A nanobody against an ACB domain, substitution by substitution

The surface this nanobody covers is mostly helical, with a stretch of loop at one edge, and it mixes charged side chains with aromatic and aliphatic ones. It belongs to an ACB domain-containing protein from Ditrysia, of which the sequence below may be a single domain.

Target: MSDAEFQKVAEAVRNWKTRPSDNENLAMYSLYKQATIGDVNISAPGLTDVVASAKFKAWSDRKGISKDDAKKQYIDLAAQLSPKYA

Starting nanobody: QVQLQESGGGLVQPGGSLRLSCAASGSIGRIVLVGWYRQTPGNQRELVATITGRGRTDYADSLKGRFTISRENAENTVYLQMNSLKPEDTAIYYCKYDLESPGFFDKIYWGQGTQVTVSS

Predicted complex (target, then binder):
Amino acid sequence: MSDAEFQKVAEAVRNWKTRPSDNENLAMYSLYKQATIGDVNISAPGLTDVVASAKFKAWSDRKGISKDDAKKQYIDLAAQLSPKYA
Amino acid sequence: QVQLQESGGGLVQPGGSLRLSCAASGSIGRIVLVGWYRQTPGNQRELVATITGRGRTDYADSLKGRFTISRENAENTVYLQMNSLKPEDTAIYYCKYDLESPGFFDKIYWGQGTQVTVSS
Repeated sequence: MSDAEFQKVAEAVRNWKTRPSDNENLAMYSLYKQATIGDVNISAPGLTDVVASAKFKAWSDRKGISKDDAKKQYIDLAAQLSPKYA
Repeated sequence: QVQLQESGGGLVQPGGSLRLSCAASGSIGRIVLVGWYRQTPGNQRELVATITGRGRTDYADSLKGRFTISRENAENTVYLQMNSLKPEDTAIYYCKYDLESPGFFDKIYWGQGTQVTVSS
């Protein structure tokens, strides 16, 4: 999967006119982190930080997905959401 | 506010070396990832190398052993050492900082770009 296409799509997502739901944002966030960094590399945050905990869980659930596969999945998800939010 | 300043580009003969710098200033916060990208006219930006906040590096396969990304912690500066330069390395080189954010998207900053030209 082309890294150039991934970068173009990621930039487009950040410029969407309408904000996706929290769950959709978590899906995009986690795929972006897996695509750029790979497996989660931070410690679990405190459970009282609800947003940080949700982000950590979402990224952790992507563990084992290669960077290339995560880029492909990110592009596919963005294409599914684009009609609603672009 | 964060500002990025690239430097170190220029004209070099094939086989030569250049060291690019990207200095970040302002309210940097926690760095998640820094990357070097390059772009030729009529083409999309391509990833060259990344370094995480913890210092793990990754490189584009086509650049094996020729380029090294490194980071100077005290100065918030990231370097790209480019050796054995070839004409196909001619491009505008951009740095990109991904910074930690409480929201769902890291804050992303791009540099202005620095030209590297490899020609005899």

Every structure and binding outcome here comes from computation, not experiment. Numbering is sequential along each chain and follows no antibody scheme.

At the start, the nanobody's CDR3 loop meets target residues including Arg14, Asn25, Leu26, Tyr32, Lys33 and Lys55. CDR1 rests on the target's Thr36, CDR2 reaches its Asn41 and Lys67, and the framework lies against its Asp3, Ala4 and Gln7. Each variant is made from, and compared with, the best design so far, called the current lead.

The first substitution, D98E, is in CDR3, where Asp98 hydrogen-bonds to the target's Tyr32. Binding-wise, the variant is predicted to be improved, and it becomes the current lead. Glu98 keeps the hydrogen bond and also packs against the tyrosine. The extra methylene probably adds contact while preserving the acidic group.

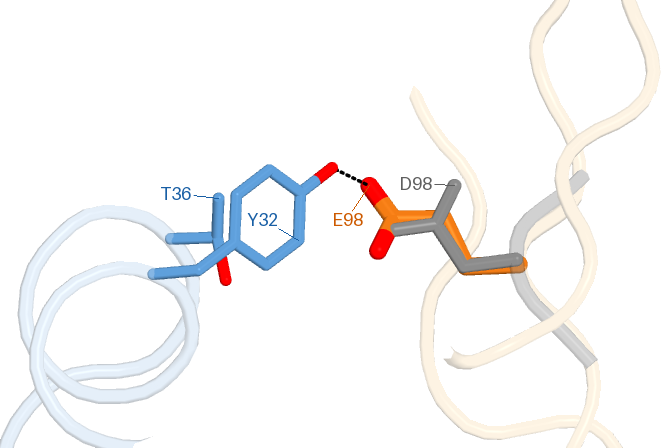
D98E beside target Tyr32 and Thr36, with the old side chain gray, the new one orange and target residues blue. Throughout, dashed lines are the polar contacts of just the one model drawn; the text goes by what most predictions agree on, which may be fewer bonds.

D58N removes the charge from CDR2's Asp58, which forms a salt bridge with the target's Lys67. What happens to predicted binding is that it goes down, so Asp58 stays. Asn58 only grazes the lysine. Since the two side chains are similar in size, the lost charge pairing is the likely cause.

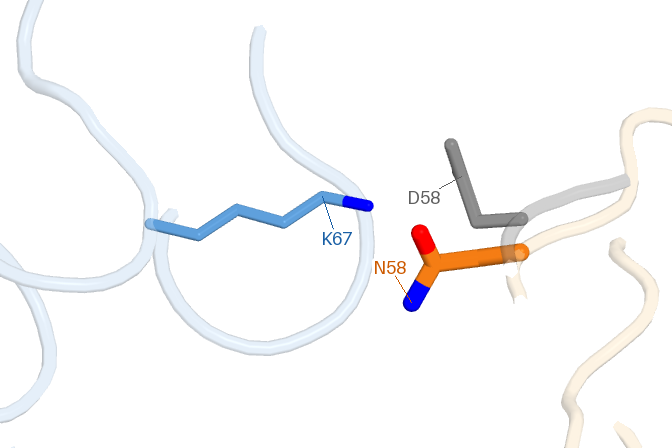
D58N with target Lys67.

F104L changes the CDR3 phenylalanine that lies against the target's Asp22, Asn25, Leu26 and Lys55. Should it be adopted, the target is expected to be held more weakly, so it is set aside. Leu104 loses Asp22 but gains Tyr29 and a backbone hydrogen bond to Lys55. These contacts do not clearly explain the decline, though a flat ring may fill the site better.

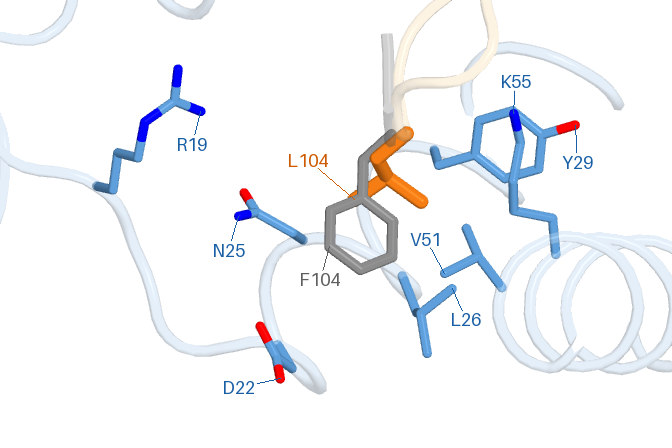
F104L among target Arg19, Asp22, Asn25, Leu26, Tyr29, Val51 and Lys55.

T52F enlarges CDR2's Thr52, which lightly brushes the target's Ile37 and Asn41. In modelled binding, this variant is impaired, and Thr52 is kept. Phe52 does pack against Ile37, so the cost is not evident from its contacts. A new hydrophobic contact is no guarantee of a better design.

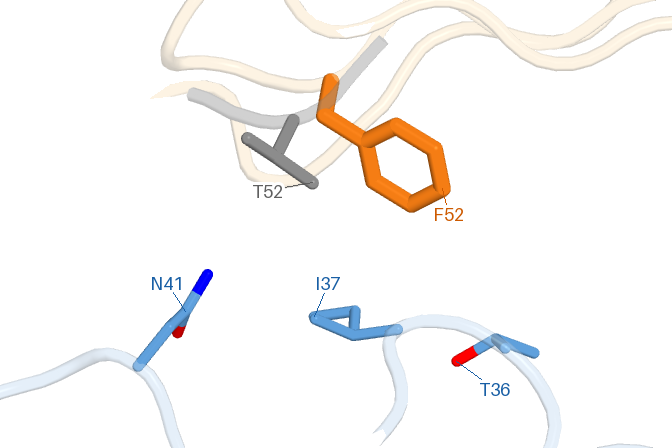
T52F near target Thr36, Ile37 and Asn41.

E98R reverses the charge of the nanobody's Glu98, which hydrogen-bonds to and packs against the target's Tyr32. Predicted binding goes down sharply, and the current lead stands. The variant cannot be placed reliably on the target. Plausibly, a long cation is poorly suited to a spot near the target's Lys33.

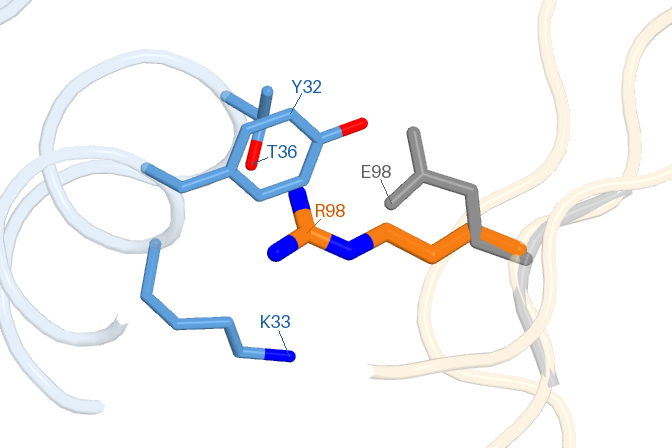
E98R laid onto the earlier design's pose, with target Tyr32, Lys33 and Thr36.

F104Y and D106W come together in CDR3. Phe104 occupies its patch around the target's Leu26, while Asp106 makes a salt bridge to the target's Lys33 and a backbone hydrogen bond to its Arg14. With both adopted, the predicted hold is far weaker, so neither is kept. No dependable pose emerges. Losing the salt bridge may matter, but this variant cannot separate the two substitutions.

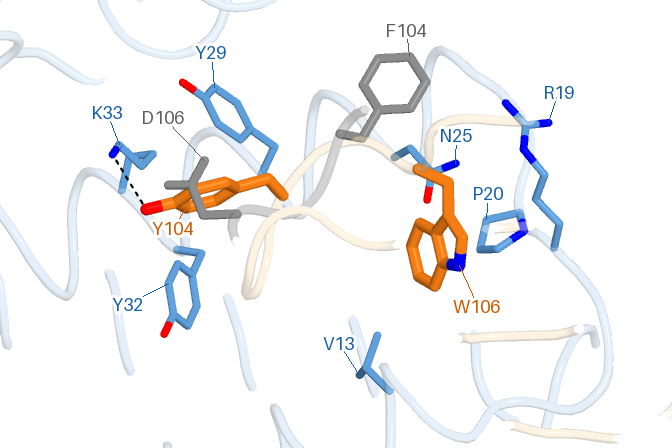
F104Y and D106W with target Val13, Arg19, Pro20, Asn25, Tyr29, Tyr32 and Lys33.

L33F puts a ring in CDR1, where Leu33 sits against the target's Thr36 and Ile37. Binding-wise, the variant is predicted to be severely impaired, and Leu33 stays. Its placement is too uncertain for contacts to be read. One possibility is that a space suited to leucine cannot take the larger, more rigid ring.

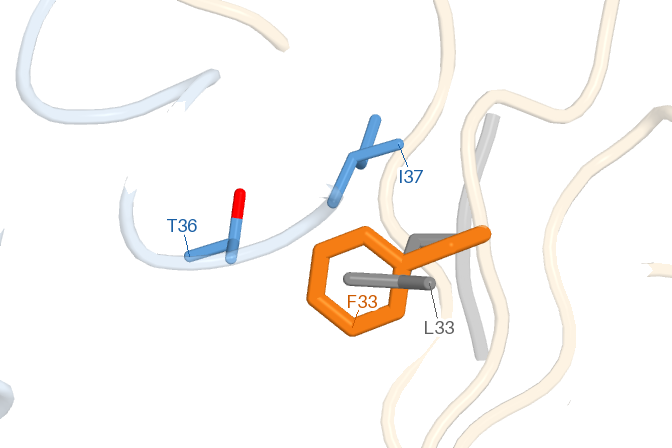
L33F beside target Thr36 and Ile37.

F105Q makes a CDR3 position polar where Phe105 leans on the target's Arg14. What happens to computed binding is that it goes up, and F105Q joins D98E in the current lead. Gln105 still packs against Arg14 and adds a hydrogen bond to it, although the nanobody's Lys96 loses its bond to the target's Tyr32. An amide oxygen is a good acceptor for arginine, which may explain the gain.

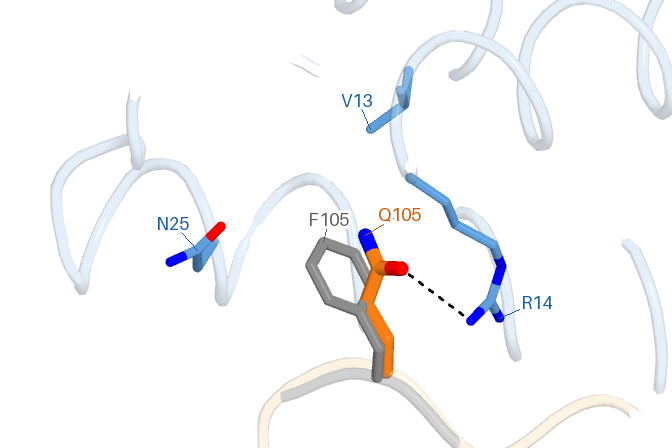
F105Q with target Val13, Arg14 and Asn25.

The next variant pairs R30L in CDR1 with F104Q in CDR3. Arg30 scarcely reaches the target's Ile42, whereas Phe104 contacts its Asp22, Asn25, Leu26 and Lys55. Should the pair be adopted, a much weaker hold is expected, so both are dropped. There is no trustworthy pose. Loss of the well-packed ring is a reasonable suspect, but R30L cannot be excluded.

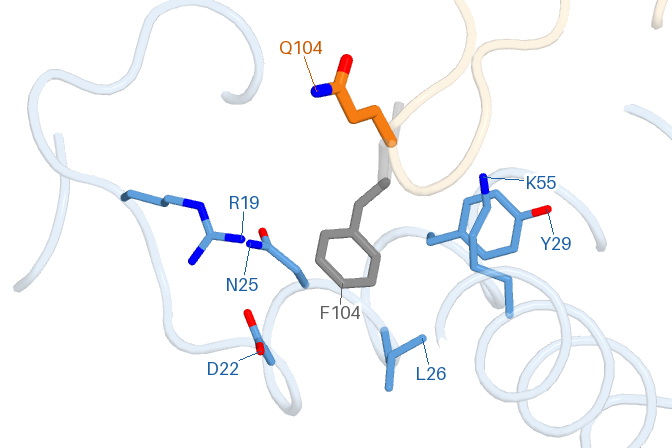
F104Q laid onto the earlier design's pose, with target Arg19, Asp22, Asn25, Leu26, Tyr29 and Lys55.

E98F offers the target's Tyr32 an aromatic neighbour in place of the nanobody's hydrogen-bonding Glu98. Modelled binding is greatly impaired, and Glu98 remains. The complex has no reliable arrangement. Phenylalanine's side chain cannot make the hydrogen bond, and together with the arginine result this suggests that the position favors an acid.

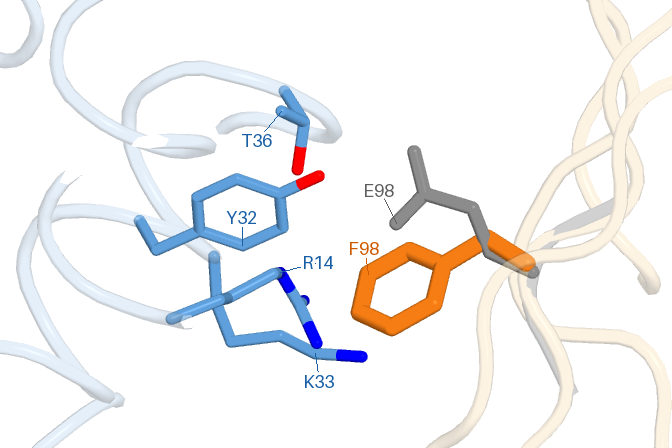
E98F laid onto the earlier design's pose, with target Arg14, Tyr32, Lys33 and Thr36.

R54L alters CDR2's Arg54, which packs against the target's loop residue Asn41 and hydrogen-bonds to its backbone. Predicted binding more or less stays put, and so does the current lead. Leu54 keeps the packing without the hydrogen bond, suggesting that this bond contributes little.

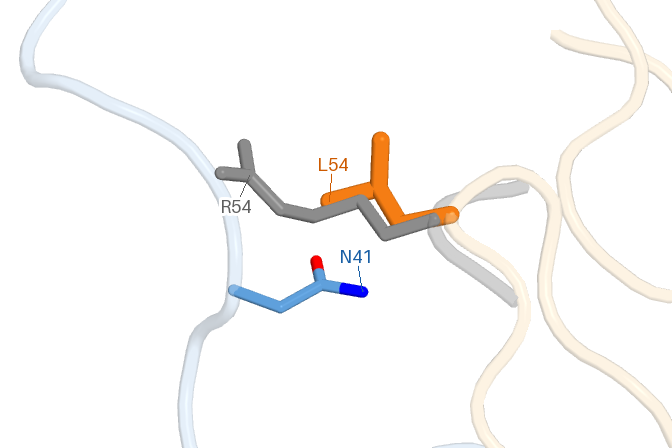
R54L beside target Asn41.

K96W replaces Lys96, at the base of CDR3, which hydrogen-bonds to the target's Gln7. If it is adopted, the target is predicted to be held far more weakly, so Lys96 is retained. The variant finds no convincing placement. A bulky indole may not fit where a slim, flexible lysine reaches its polar partner.

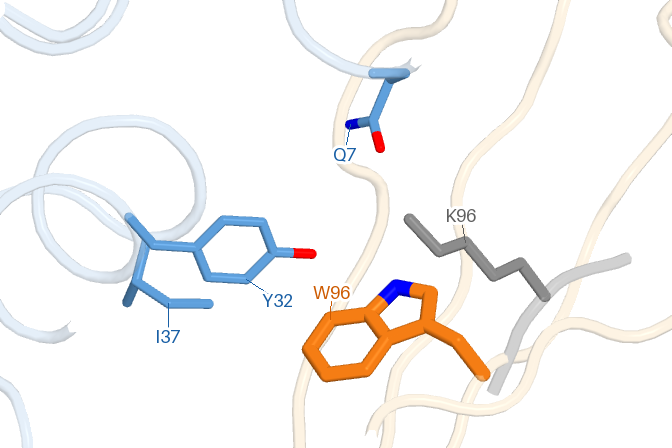
K96W with target Gln7, Tyr32 and Ile37.

V32A and R56G shorten two side chains. CDR1's Val32 rests on the target's Ile37, while CDR2's Arg56 hydrogen-bonds to that residue's backbone and lies close to the target's Lys67. Binding-wise, the variant is predicted to be greatly improved, and both substitutions enter the current lead.

Ala32 only skims the target's Lys33 and Ile37, and Gly56 makes no lasting contact. The nanobody's Leu33 picks up packing against Ile37 again, while its Tyr37 stops packing against the target's Gln7. Relief of repulsion between Arg56 and Lys67 is a plausible reason, as is extra room for CDR1 to settle, but neither substitution is tested alone.

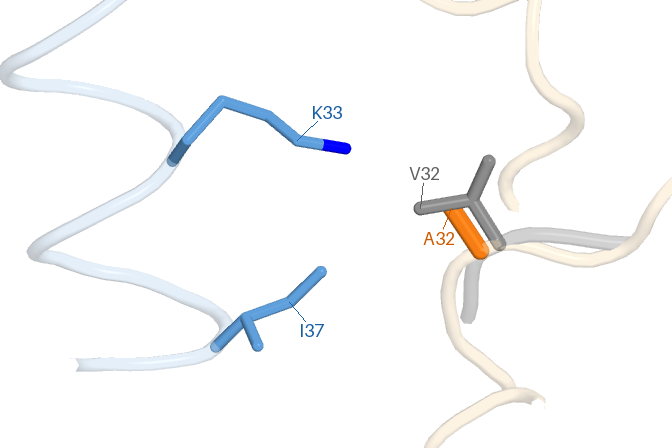
V32A beside target Lys33 and Ile37.

F104H and D106Y return to CDR3. Phe104 now contacts the target's Asn25, Leu26 and Lys55, and Asp106 still engages its Arg14 and Lys33. What happens to predicted binding is that it falls steeply, and the pair is discarded. No pose is secure enough to interpret. The salt bridge is again given up, though the histidine may also contribute.

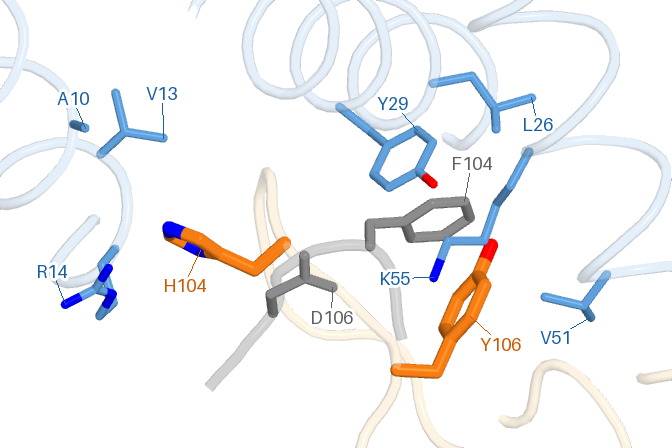
F104H and D106Y with target Ala10, Val13, Arg14, Leu26, Tyr29, Val51 and Lys55.

R54N and D106E change the CDR2 arginine that bonds to the target's Asn41 and the CDR3 aspartate that pairs with its Lys33. Should both be adopted, the target is expected to be held about equally tightly, so the current lead stands. Asn54 keeps only the packing against Asn41. Glu106 preserves the salt bridge and the backbone bond to the target's Arg14, and adds packing against Lys33. Either acid appears acceptable.

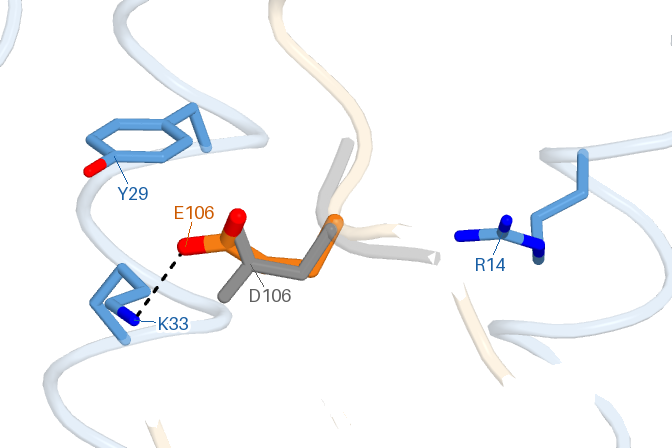
D106E with target Arg14, Tyr29 and Lys33.

D106F changes the nanobody's Asp106 alone, the partner of the target's Lys33 and Arg14. In computed binding, the variant is heavily impaired, and Asp106 stays. Phe106 lies against the target's Tyr29, Tyr32 and Lys33 but forfeits both polar links. Elsewhere in the nanobody, Gln105 loses its packing against Arg14 and Glu100 forms a salt bridge with Lys33. The new contacts apparently cannot replace the original anchoring, which may also bear on the earlier paired variants with aromatics here.

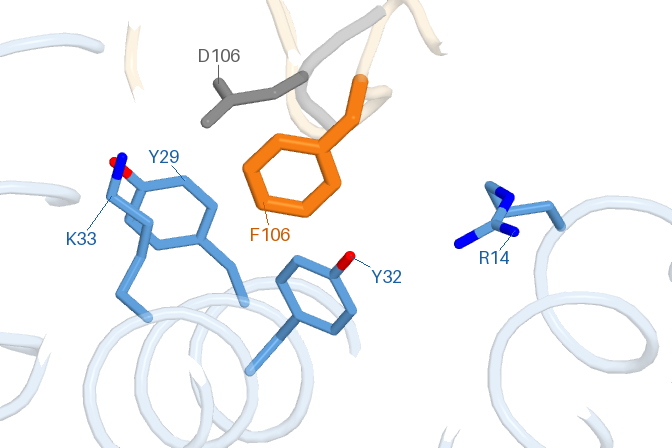
D106F with target Arg14, Tyr29, Tyr32 and Lys33.

R54W and S101H add rings to CDR2 and CDR3. Arg54 packs against and bonds to the target's Asn41, and the backbone of Ser101 bonds to its Lys55. Predicted binding goes down a long way, so neither is carried forward. All of those contacts survive, and the nanobody's Phe104 even regains the target's Asp22. The contacts do not explain this result, and neither substitution can be singled out.

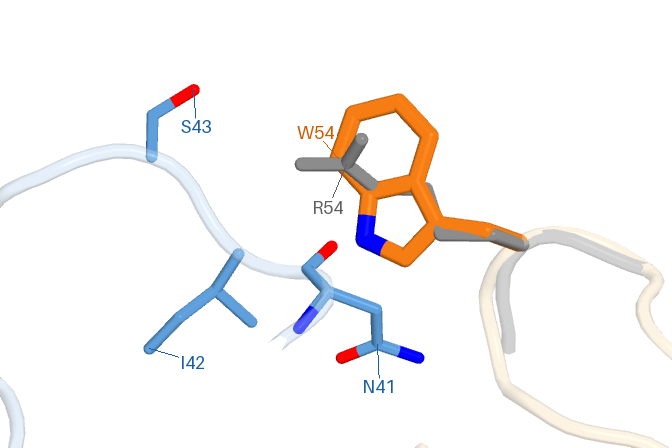
R54W near target Asn41, Ile42 and Ser43.

F104Y, on its own, adds a hydroxyl to the CDR3 ring that meets the target's Asn25, Leu26 and Lys55. With it adopted, the modelled hold is about as tight as before, and Phe104 is kept. Tyr104 retains those contacts and adds the target's Val51. This tolerance points toward D106W as the problem in the earlier pairing, although that variant has a different parent design.

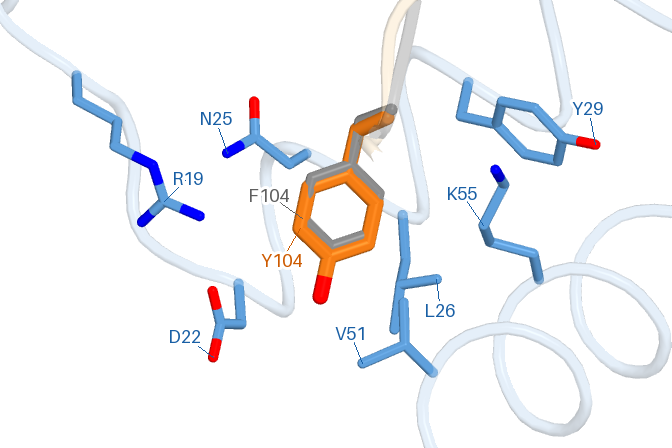
F104Y among target Arg19, Asp22, Asn25, Leu26, Tyr29, Val51 and Lys55.

The best design overall carries V32A, R56G, D98E and F105Q. It is predicted to bind far better than the starting nanobody, and its interface is modelled with confidence.

Final nanobody: QVQLQESGGGLVQPGGSLRLSCAASGSIGRIALVGWYRQTPGNQRELVATITGRGGTDYADSLKGRFTISRENAENTVYLQMNSLKPEDTAIYYCKYELESPGFQDKIYWGQGTQVTVSS

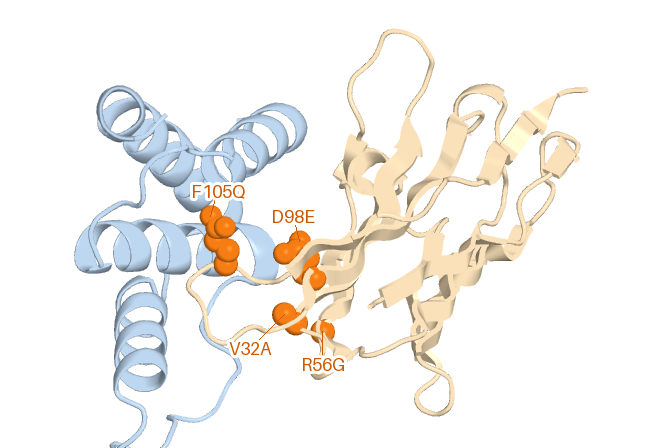
The final complex, with the target pale blue, the nanobody pale orange and side chains that differ from the start as orange spheres.

The predictions favor a binder whose CDR3 carries most of the interface. They favor glutamate at 98 for the target's Tyr32, an acid at 106 for its Lys33, and phenylalanine or tyrosine at 104 against its Asn25, Leu26 and Lys55. Glutamine is preferred to phenylalanine at 105, beside the target's Arg14, and lysine to tryptophan at 96, beside its Gln7.

Outside CDR3, they favor the binder's Asp58 opposite the target's Lys67, its Leu33 against the target's Thr36 and Ile37, and small residues at 32 and 56 taken together. Binder position 54 seems able to do without its hydrogen bond. The changes to avoid, by these predictions, are removing the acids at binder positions 58, 98 and 106, swapping the ring at 104 for leucine, and putting bulky aromatics at 33, 52, 96, 98 or 106.